Mutations in a nanobody against a Bacteroidota protein tyrosine/serine phosphatase

The target is a protein tyrosine/serine phosphatase from Bacteroidota, possibly a single domain of it.

Target sequence: MKMYKRTFVLAGLLLVLCVSNAGAQTLTRSEKWGKPVERNYLHNLYSICETVFRSEQPDSLAFSELSTMGVKSILNLRDKHSDSKLVGGLPLNLYNVNMKASDFSDKEIVESLQILHKSPKPVLVHCKHGSDRTGVVIAMYRIVFQNWTKKEAIDEMINGNYGFHQKYTNIPLYIEQVNVEKIRQLVFSTN

Starting nanobody, numbered sequentially along the chain: EVQLQESGGGLVQAGGSLRLSCAASGRTISTYDIGWFRQAPGKEREFVAEIYSKGGRTYYADSVKGRFTISRDNAKNTVYLQMNSLKPEDTAVYYCAAWNVNEPNTTYWGQGTQVTVSS

The predicted pose of the binder on its target:
């Protein structure tokens, strides 16, 4: 019985080492990756750092929870969508960058990073599911503001249990190809 | 590496026009994104306009939208900034910048050209 348990743990660890993309996701989470935050009305909610959160689209009850948590700003990445009716009179600063998961450019990334940098903190960033548009914005935040490598940021985006949709092959490709110094120059320039 | 040289700056009355040129040498600019920035004395450098290498898509700061036009002539290895309806607040040193996907940690800057708009 004791030998069987130790063998099972070693086999599980070997599976993680041999199948790192799948095993690592189910057994361990990198300490650098977003930390899940449990709430009643908001799903796919993670703390990226003390000042930045990511999630799915909040409803009105979820926005009330976010305000109670002390969130000050909301970055909505959805195209043709506004949070204003759902937020109502809550003391939240609302920002919107219209972004399509399949067709975006440096423009949307720069605007999003400027808002994450300059808006009152903490800031929540969301799209519909909190997976793809939110994923690329957070990946670029990691690279530009926290000096992560492109490989590290892509790994978190795809494998961090945020629900990234593999059909968006353009998103990892964008991150692989982006000129990071260009993004920095644009983010830190005034408009 | 690419080398950039701005020209076409000068003194102009409010309401007037200027065309800036960003001539590149050392490499062709067909694969480069090109941007214009400006910096007034005592102020932070600000974005003005950008033209992408792929597709020729353009983007403008709100303060210049409708007045300025960025364009590219790959045969002349040059990017232009047509500045119409100039205002005193457009007074600045104007810089072009270039970026390429194959050099993700490098910005190439020109030396700048002075634009002065008198009221």
């Amino acid at each position: 019985m004791k030998m069987y348990k130790r063998t099972f743990v070693l086999a599980g660890l070997l599976l993680v080492l041999c199948v790192s993309n799948a095993g690592a996701q189910t057994l361990t989470r990198s300490e650098k990756w977003g930390k899940p935050v449990e709430r009643n009305y908001l799903h796919n909610l993670y703390s990226i750092c003390e000042t930045v959160f990511r999630s799915e689209q909040p409803d009105s009850l979820a926005f009330s929870e976010l305000s109670t948590m002390g969130v000050k700003s909301i970055l909505n990445l959805r195209d043709k969508h506004s949070d204003s009716k759902l937020v109502g009179g809550l003391p939240l600063n609302l920002y919107n960058v219209n972004m399509k998961a399949s067709d975006f450019s440096d423009k949307e990334i720069v605007e999003s990073l400027q808002i994450l940098h300059k808006s009152p903190k903490p800031v929540l960033v969301h799209c519909k599911h909190g997976s793809d548009r939110t994923g690329v914005v957070i990946a670029m935040y990691r690279i530009v503001f926290q000096n992560w490598t492109k490989k590290e940021a892509i790994d978190e985006m795809i494998n961090g249990n945020y629900g990234f949709h593999q059909k968006y092959t353009n998103i990892p490709l964008y991150i692989e190809q982006v000129n990071v110094e260009k993004i920095r120059q644009l983010v830190f320039s005034t408009n | 590496e690419v080398q950039l040289q701005e020209s076409g700056g000068g003194l102009v009355q409010a309401g007037g026009s200027l065309r800036l040129s960003c001539a590149a040498s050392g490499r062709t600019i067909s694969t480069y994104d090109i941007g214009w920035f400006r910096q007034a004395p005592g102020k932070e450098r600000e974005f003005v306009a950008e033209i992408y290498s792929k597709g020729g898509r353009t983007y403008y700061a709100d303060s210049v939208k409708g007045r300025f036009t960025i364009s590219r002539d790959n045969a002349k290895n040059t990017v232009y900034l047509q500045m119409n309806s100039l205002k005193p607040e457009d007074t600045a040193v104007y810089y072009c910048a270039a970026w390429n996907v194959n050099e993700p940690n490098t910005t190439y800057w020109g030396q700048g050209t002075q634009v002065t708009v008198s009221s």

All structures and binding effects described here are computed predictions, and none has been measured.

The first mutant, W99->F/P104->Y in CDR3, ranks worse than the starting nanobody. Originally, W99 rests against target N179 and K182, and P104 makes a main-chain hydrogen-bonding link to target V180 and E181. The mutant cannot be placed reliably on the target, and either the smaller ring at 99 or the loss of the rigid proline could be responsible. The starting sequence remains the working design.

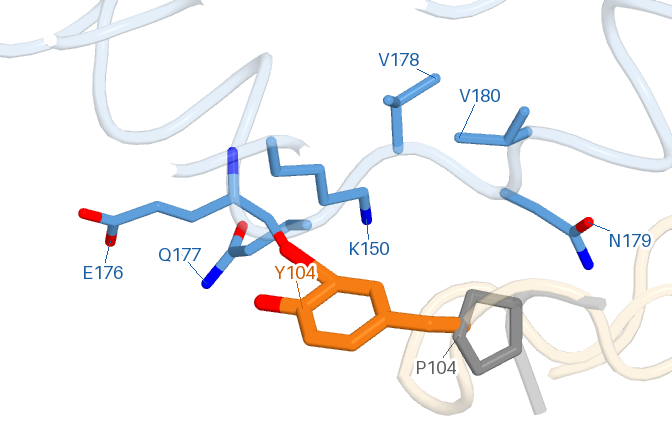
P104->Y near target K150, N179 and V180, with the old side chain gray, the new one orange and target residues blue. Here and below, any dashes link polar atoms that lie close in one sampled model; some don't hold up in repeat predictions, and the text doesn't count them.

Y59->L/V101->G/T107->I is predicted to be deleterious. It replaces the CDR2 ring lying against target K107, a CDR3 valine that grazes target Q177, and the CDR3 threonine beside target Q185. No dependable binding geometry emerges, so the three effects cannot be separated.

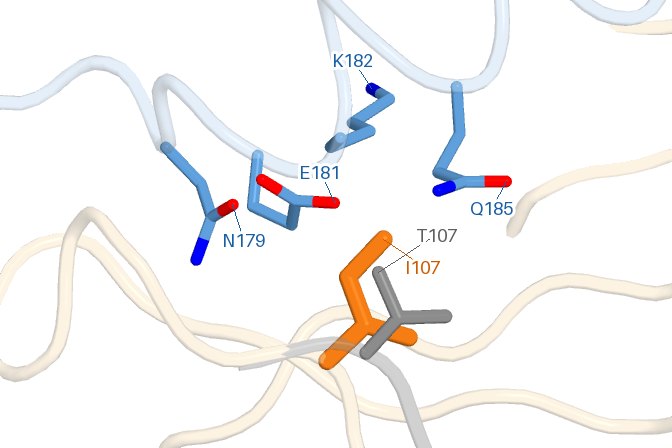
T107->I beside target E181, K182 and Q185.

With R57->H/N100->R/T106->Y, predicted binding is reduced. R57 in CDR2 and T106 in CDR3 are peripheral, and N100 bonds to target N179 through its backbone. The mutant's placement is uncertain, and these contacts do not explain the loss.

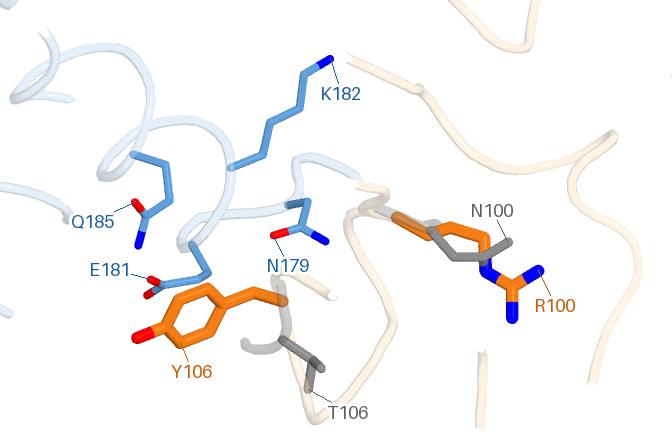
T106->Y and N100->R superposed on the earlier pose, near target N179, E181 and Q185.

E50->Y/T106->R is predicted to be neutral and is not kept. E50 in CDR2 forms a salt bridge with target K182 but also sits near the like charge of target D106. Y50 instead hydrogen bonds to D106 and touches target L186, while binder Y52 trades its bond to the target K107 backbone for one to D106. R106 stays peripheral. Relief from repulsion may offset the lost salt bridge.

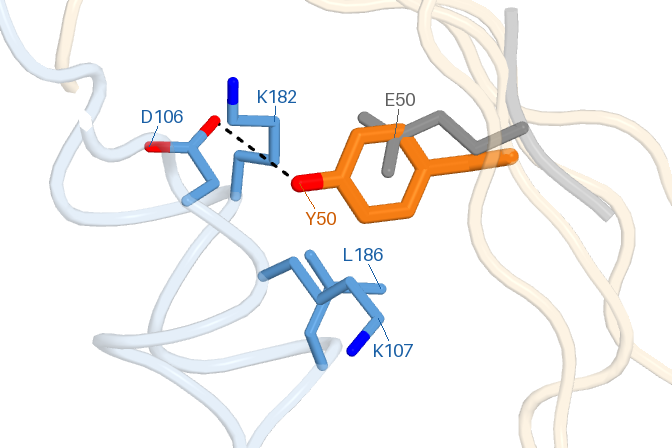
E50->Y among target D106, K107, K182 and L186.

The predicted effect of N100->V/V101->P/N105->S is negative, and the complex is poorly defined. Of these CDR3 residues, only N100 has a firm contact beforehand, its backbone bond to target N179. Valine and proline restrict the main chain and might distort this part of the loop.

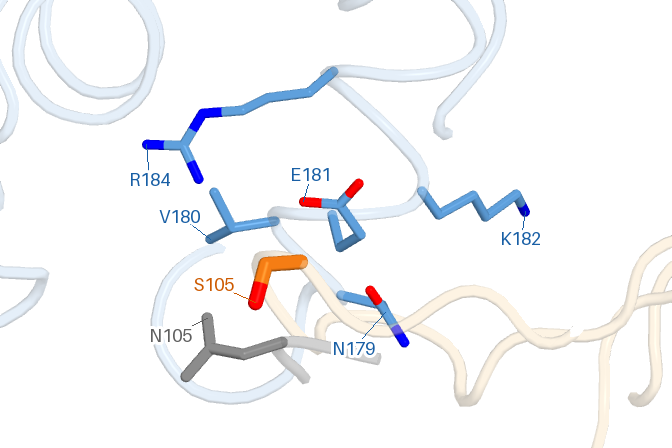
N105->S superposed on the earlier pose, near target N179, V180 and E181.

The CDR2 mutant E50->A/Y52->N/Y59->I ranks worse. It removes the salt bridge to target K182 together with the two rings facing target S105 and K107. No reliable pose is found, possibly because the smaller side chains leave too little surface against the target.

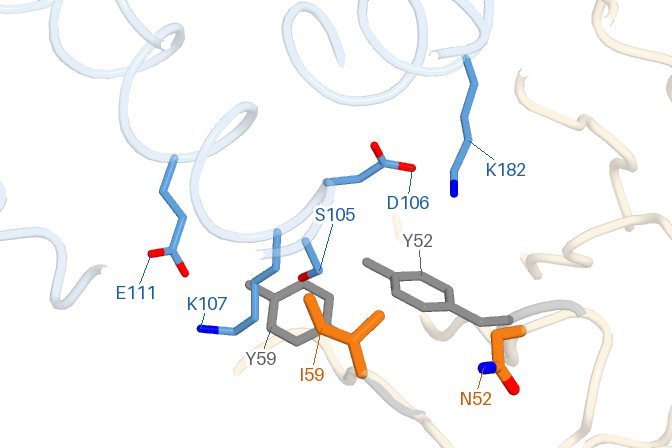
Y59->I and Y52->N superposed on the earlier pose, near target S105, D106 and K107.

P104->D/T106->H/T107->S is predicted to be advantageous and becomes the working design. The backbone at 104 now bonds to target N179 rather than V180 and E181, and binder E103 loses its own bond to N179. Binder N105 picks up the target V180 backbone. H106 is marginal, and S107 withdraws from target Q185 as binder W99 gains contact with it. The benefit may come from this resettling of CDR3 as a whole.

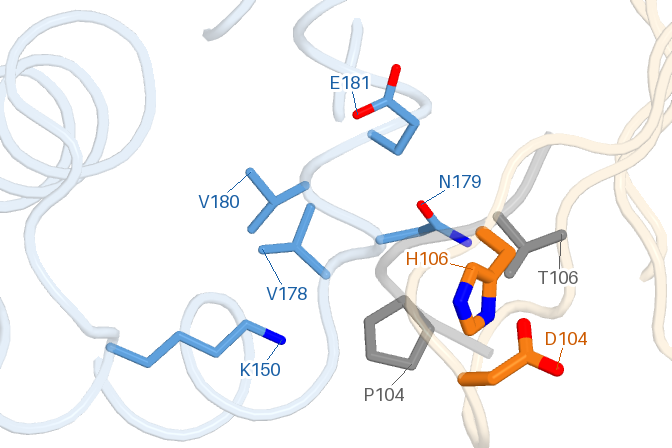
P104->D and T106->H near target K150, N179, V180 and E181.

Predicted binding is improved by Y52->V/N100->Y/N105->Q, which is carried forward. Y52 is only lightly engaged by this stage, as is its valine replacement. Y100 keeps the backbone bond to target N179, while Q105 gives up the bonds of N105 to the target V180 and E181 backbone. The likelier gains lie nearby: binder D104 forms a salt bridge with target K150, E103 takes back the N179 bond from D104, and V101 meets target Q177.

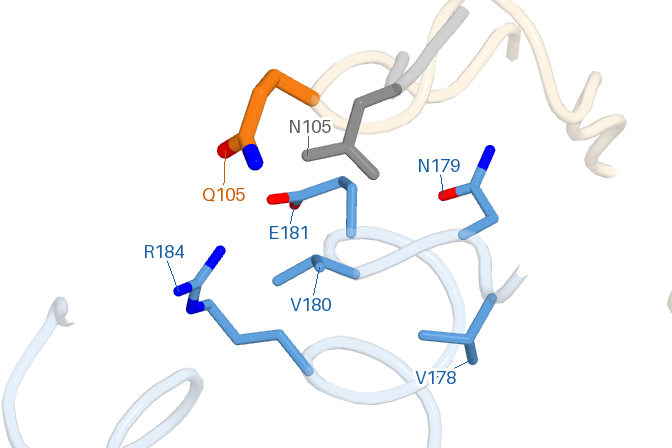
N105->Q beside target V180, E181 and R184.

R57->K/Y100->F/S107->D is predicted to be strongly damaging, and the mutant has no well-defined pose. The first two mutations are conservative, affecting a peripheral residue and one that bonds through its backbone. D107 puts a negative charge near target E181, a plausible but unproven cause.

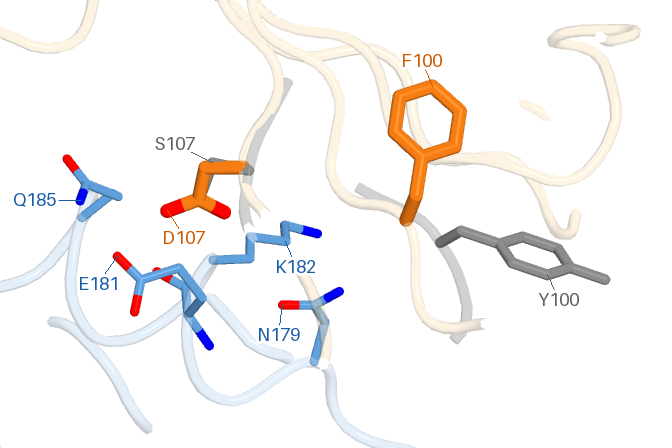
S107->D and Y100->F superposed on the earlier pose, near target N179, E181 and Q185.

E50->L/V52->Y/Y100->N ranks better and becomes the working design. L50 lies loosely by target K182 and L186, with neither the salt bridge nor the repulsion of the glutamate. The restored Y52 lies against target D106 and hydrogen bonds to it, and N100 keeps the backbone bond to target N179. Binder D33 also moves clear of D106. Y52 made the same bond alongside Y50, which suggests that removing the acid at 50 helps it reach the target aspartate.

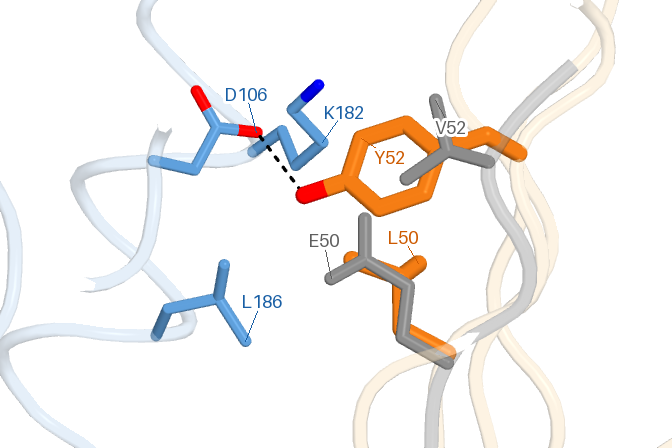
E50->L and V52->Y facing target D106, K182 and L186.

For Y59->D/H106->Y, the predicted effect is strongly negative, with no trustworthy model of the complex. H106 has little contact to lose, whereas Y59 lies against target K107. An aspartate might seem to suit that lysine, but it sacrifices the ring and may be repelled by neighboring target D106.

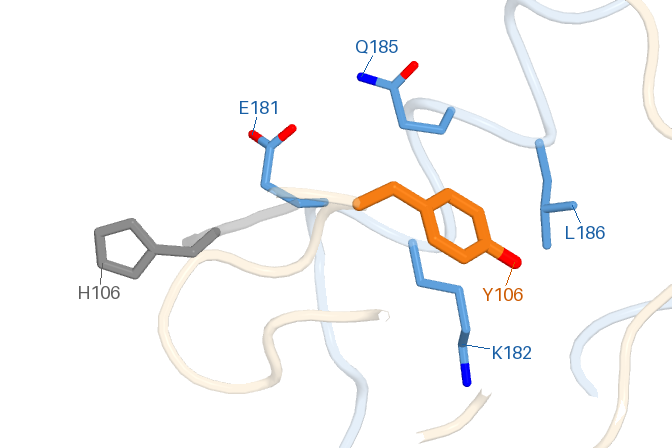
H106->Y superposed on the earlier pose, near target E181, K182 and Q185.

D33->K/Y59->E/D104->E ranks far worse and cannot be positioned with confidence. D33 in CDR1 forms a salt bridge with target K182, so lysine there would face a like charge. The mutant also loses the ring at 59 and lengthens the acid fitted against target K150, N179 and V180. Any of these could contribute.

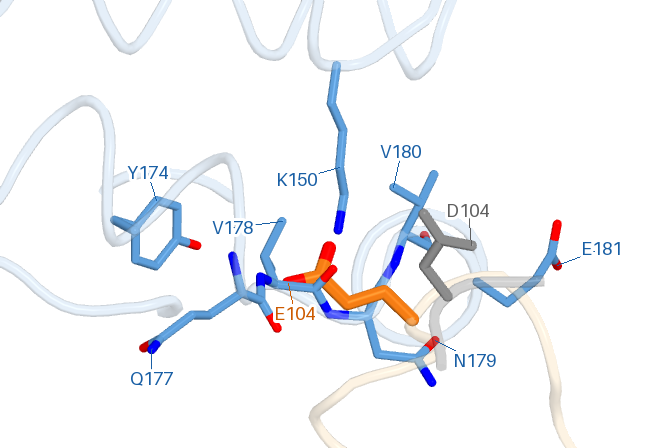
D104->E near target K150, N179, V180 and E181.

N100->E/E103->P/D104->Q is predicted to be deleterious. E100 retains the backbone bond to target N179, but P103, which has no amide hydrogen, loses its bond to that residue. Q104 also disengages, giving up the salt bridge to target K150 and the backbone bond to target E181. Detachment of this stretch of CDR3 probably outweighs the new contacts made elsewhere.

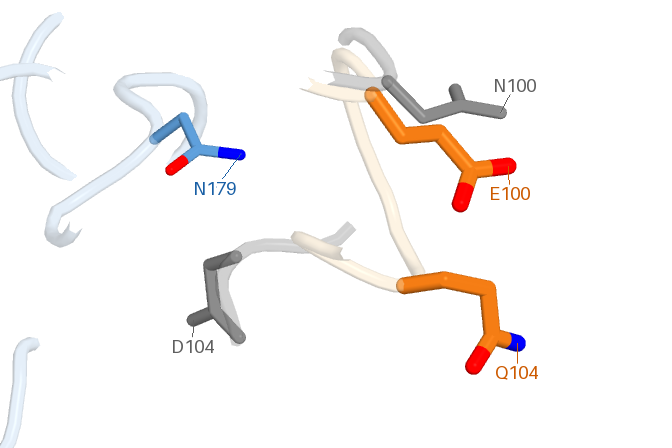
D104->Q and N100->E near target N179, with the old binder superposed on the new pose.

Predicted binding is greatly reduced by Y52->V/D104->Y/H106->F, and the binding mode is unresolved. Besides altering the peripheral H106, the mutant removes the hydrogen bond to target D106 and the salt bridge to target K150. V52 appeared in an earlier improvement, but the tyrosine it replaced then was making no such bond.

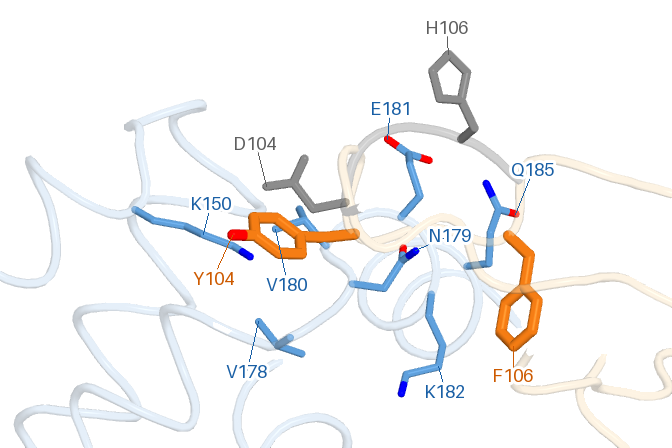
D104->Y and H106->F superposed on the earlier pose, near target K150, V180, E181 and Q185.

Y52->V/W99->F/D104->W is predicted to be severely damaging. It removes the same polar partners and shrinks W99, which now spans target N179, E181, K182 and Q185. Without a credible pose, the contribution of each mutation is unknown.

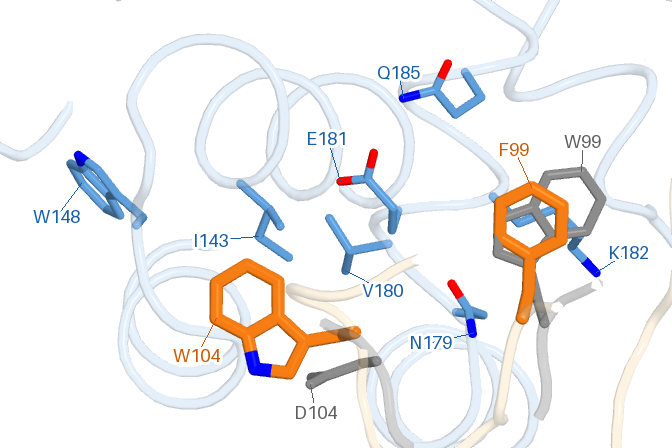
D104->W and W99->F near target N179, V180, K182 and Q185.

L50->V/Y52->L/V101->L ranks far worse, and its placement is unreliable. L50 and V101 make only glancing contacts, so the clearest loss is Y52, since leucine cannot donate a hydrogen bond to target D106.

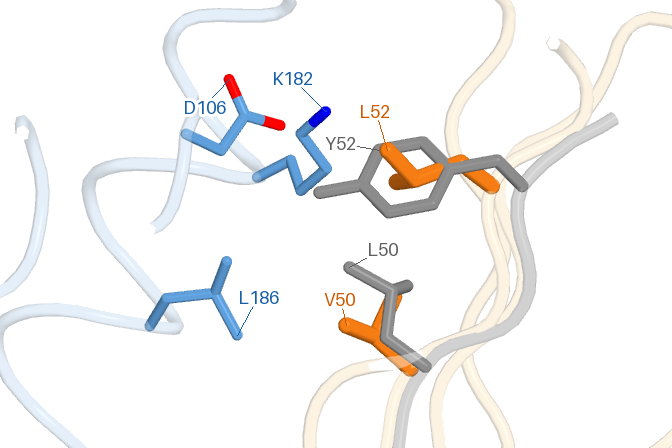
Y52->L and L50->V near target D106, K182 and L186.

Y59->W/Q105->E is predicted to be beneficial and is adopted as the working design. Where Y59 lay against target K107, the larger indole also reaches target D106 and the nonpolar V110 and L186. Framework R45 gains a bond to the target Q185 backbone, while E105 stays at the edge of the interface. Broader coverage by W59 is the likelier source of the gain, consistent with the poor ranking of every mutant carrying a nonaromatic residue there.

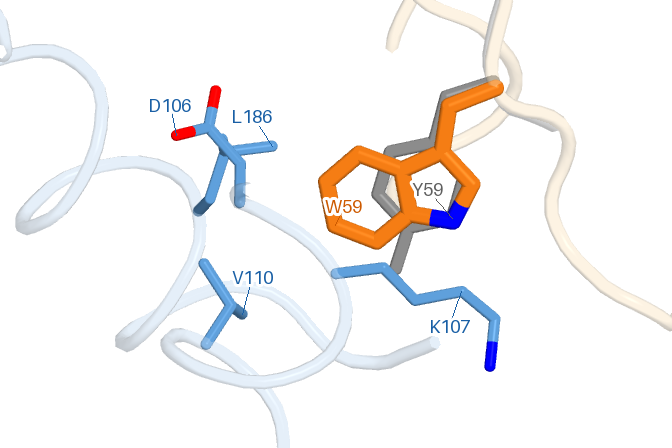
Y59->W against target D106, K107, V110 and L186.

With Y52->F/D104->N/S107->T, the predicted effect is negative. F52 still lies against target D106 but lacks the hydroxyl that bonded to it. N104 loses the salt bridge to target K150 and the backbone bonds to target V180 and E181. T107 gains a hydrogen bond to E181 and contact with target Q185, apparently too little to compensate. Because the first two mutations largely preserve shape, the result suggests that the hydroxyl, the charge or both matter.

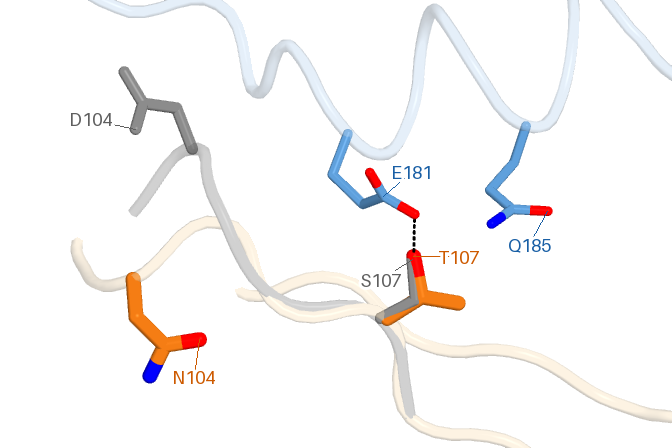
D104->N and S107->T near target E181 and Q185, with the old binder superposed on the new pose.

The best design overall is the working design reached with Y59->W/Q105->E, which differs from the start by E50->L/Y59->W/P104->D/N105->E/T106->H/T107->S. It ranks far better than the starting nanobody, and its interface is predicted with confidence.

Final sequence: EVQLQESGGGLVQAGGSLRLSCAASGRTISTYDIGWFRQAPGKEREFVALIYSKGGRTWYADSVKGRFTISRDNAKNTVYLQMNSLKPEDTAVYYCAAWNVNEDEHSYWGQGTQVTVSS

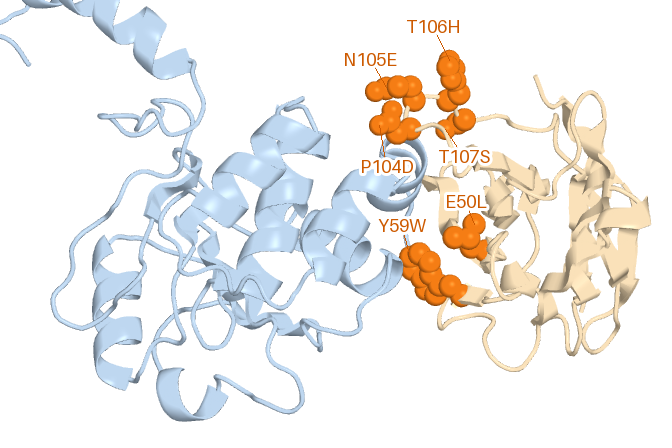
The final complex, with the target pale blue, the binder pale orange and side chains that differ from the start as orange spheres.

The predictions favor a binder that covers the target's helical surface with aromatic rings and pairs its charges selectively. In CDR2, this means tyrosine at 52 to hydrogen bond to target D106, tryptophan at 59 to reach target K107, V110 and L186, and an uncharged residue such as leucine at 50. In CDR3, it means W99 against target K182 and Q185, backbone bonds from 100 and 103 to target N179, and aspartate at 104 for target K150. D33 in CDR1 pairs with target K182. The framework, never mutated here, also carries the interface: F37 and F47 cover target L186, W109 meets target Q185, E44 pairs with target K118, and R45 bonds to target Q185, S189 and T190.

The predictions disfavor nonaromatic residues at 59, removal of the Y52 hydroxyl once it engages target D106, and replacement of D104, even by glutamate or asparagine. Phenylalanine at 99, lysine at 33, proline at 103 and aspartate at 107 also appear only in mutants that rank worse. Because every mutant combines several mutations, these preferences are inferences rather than isolated effects.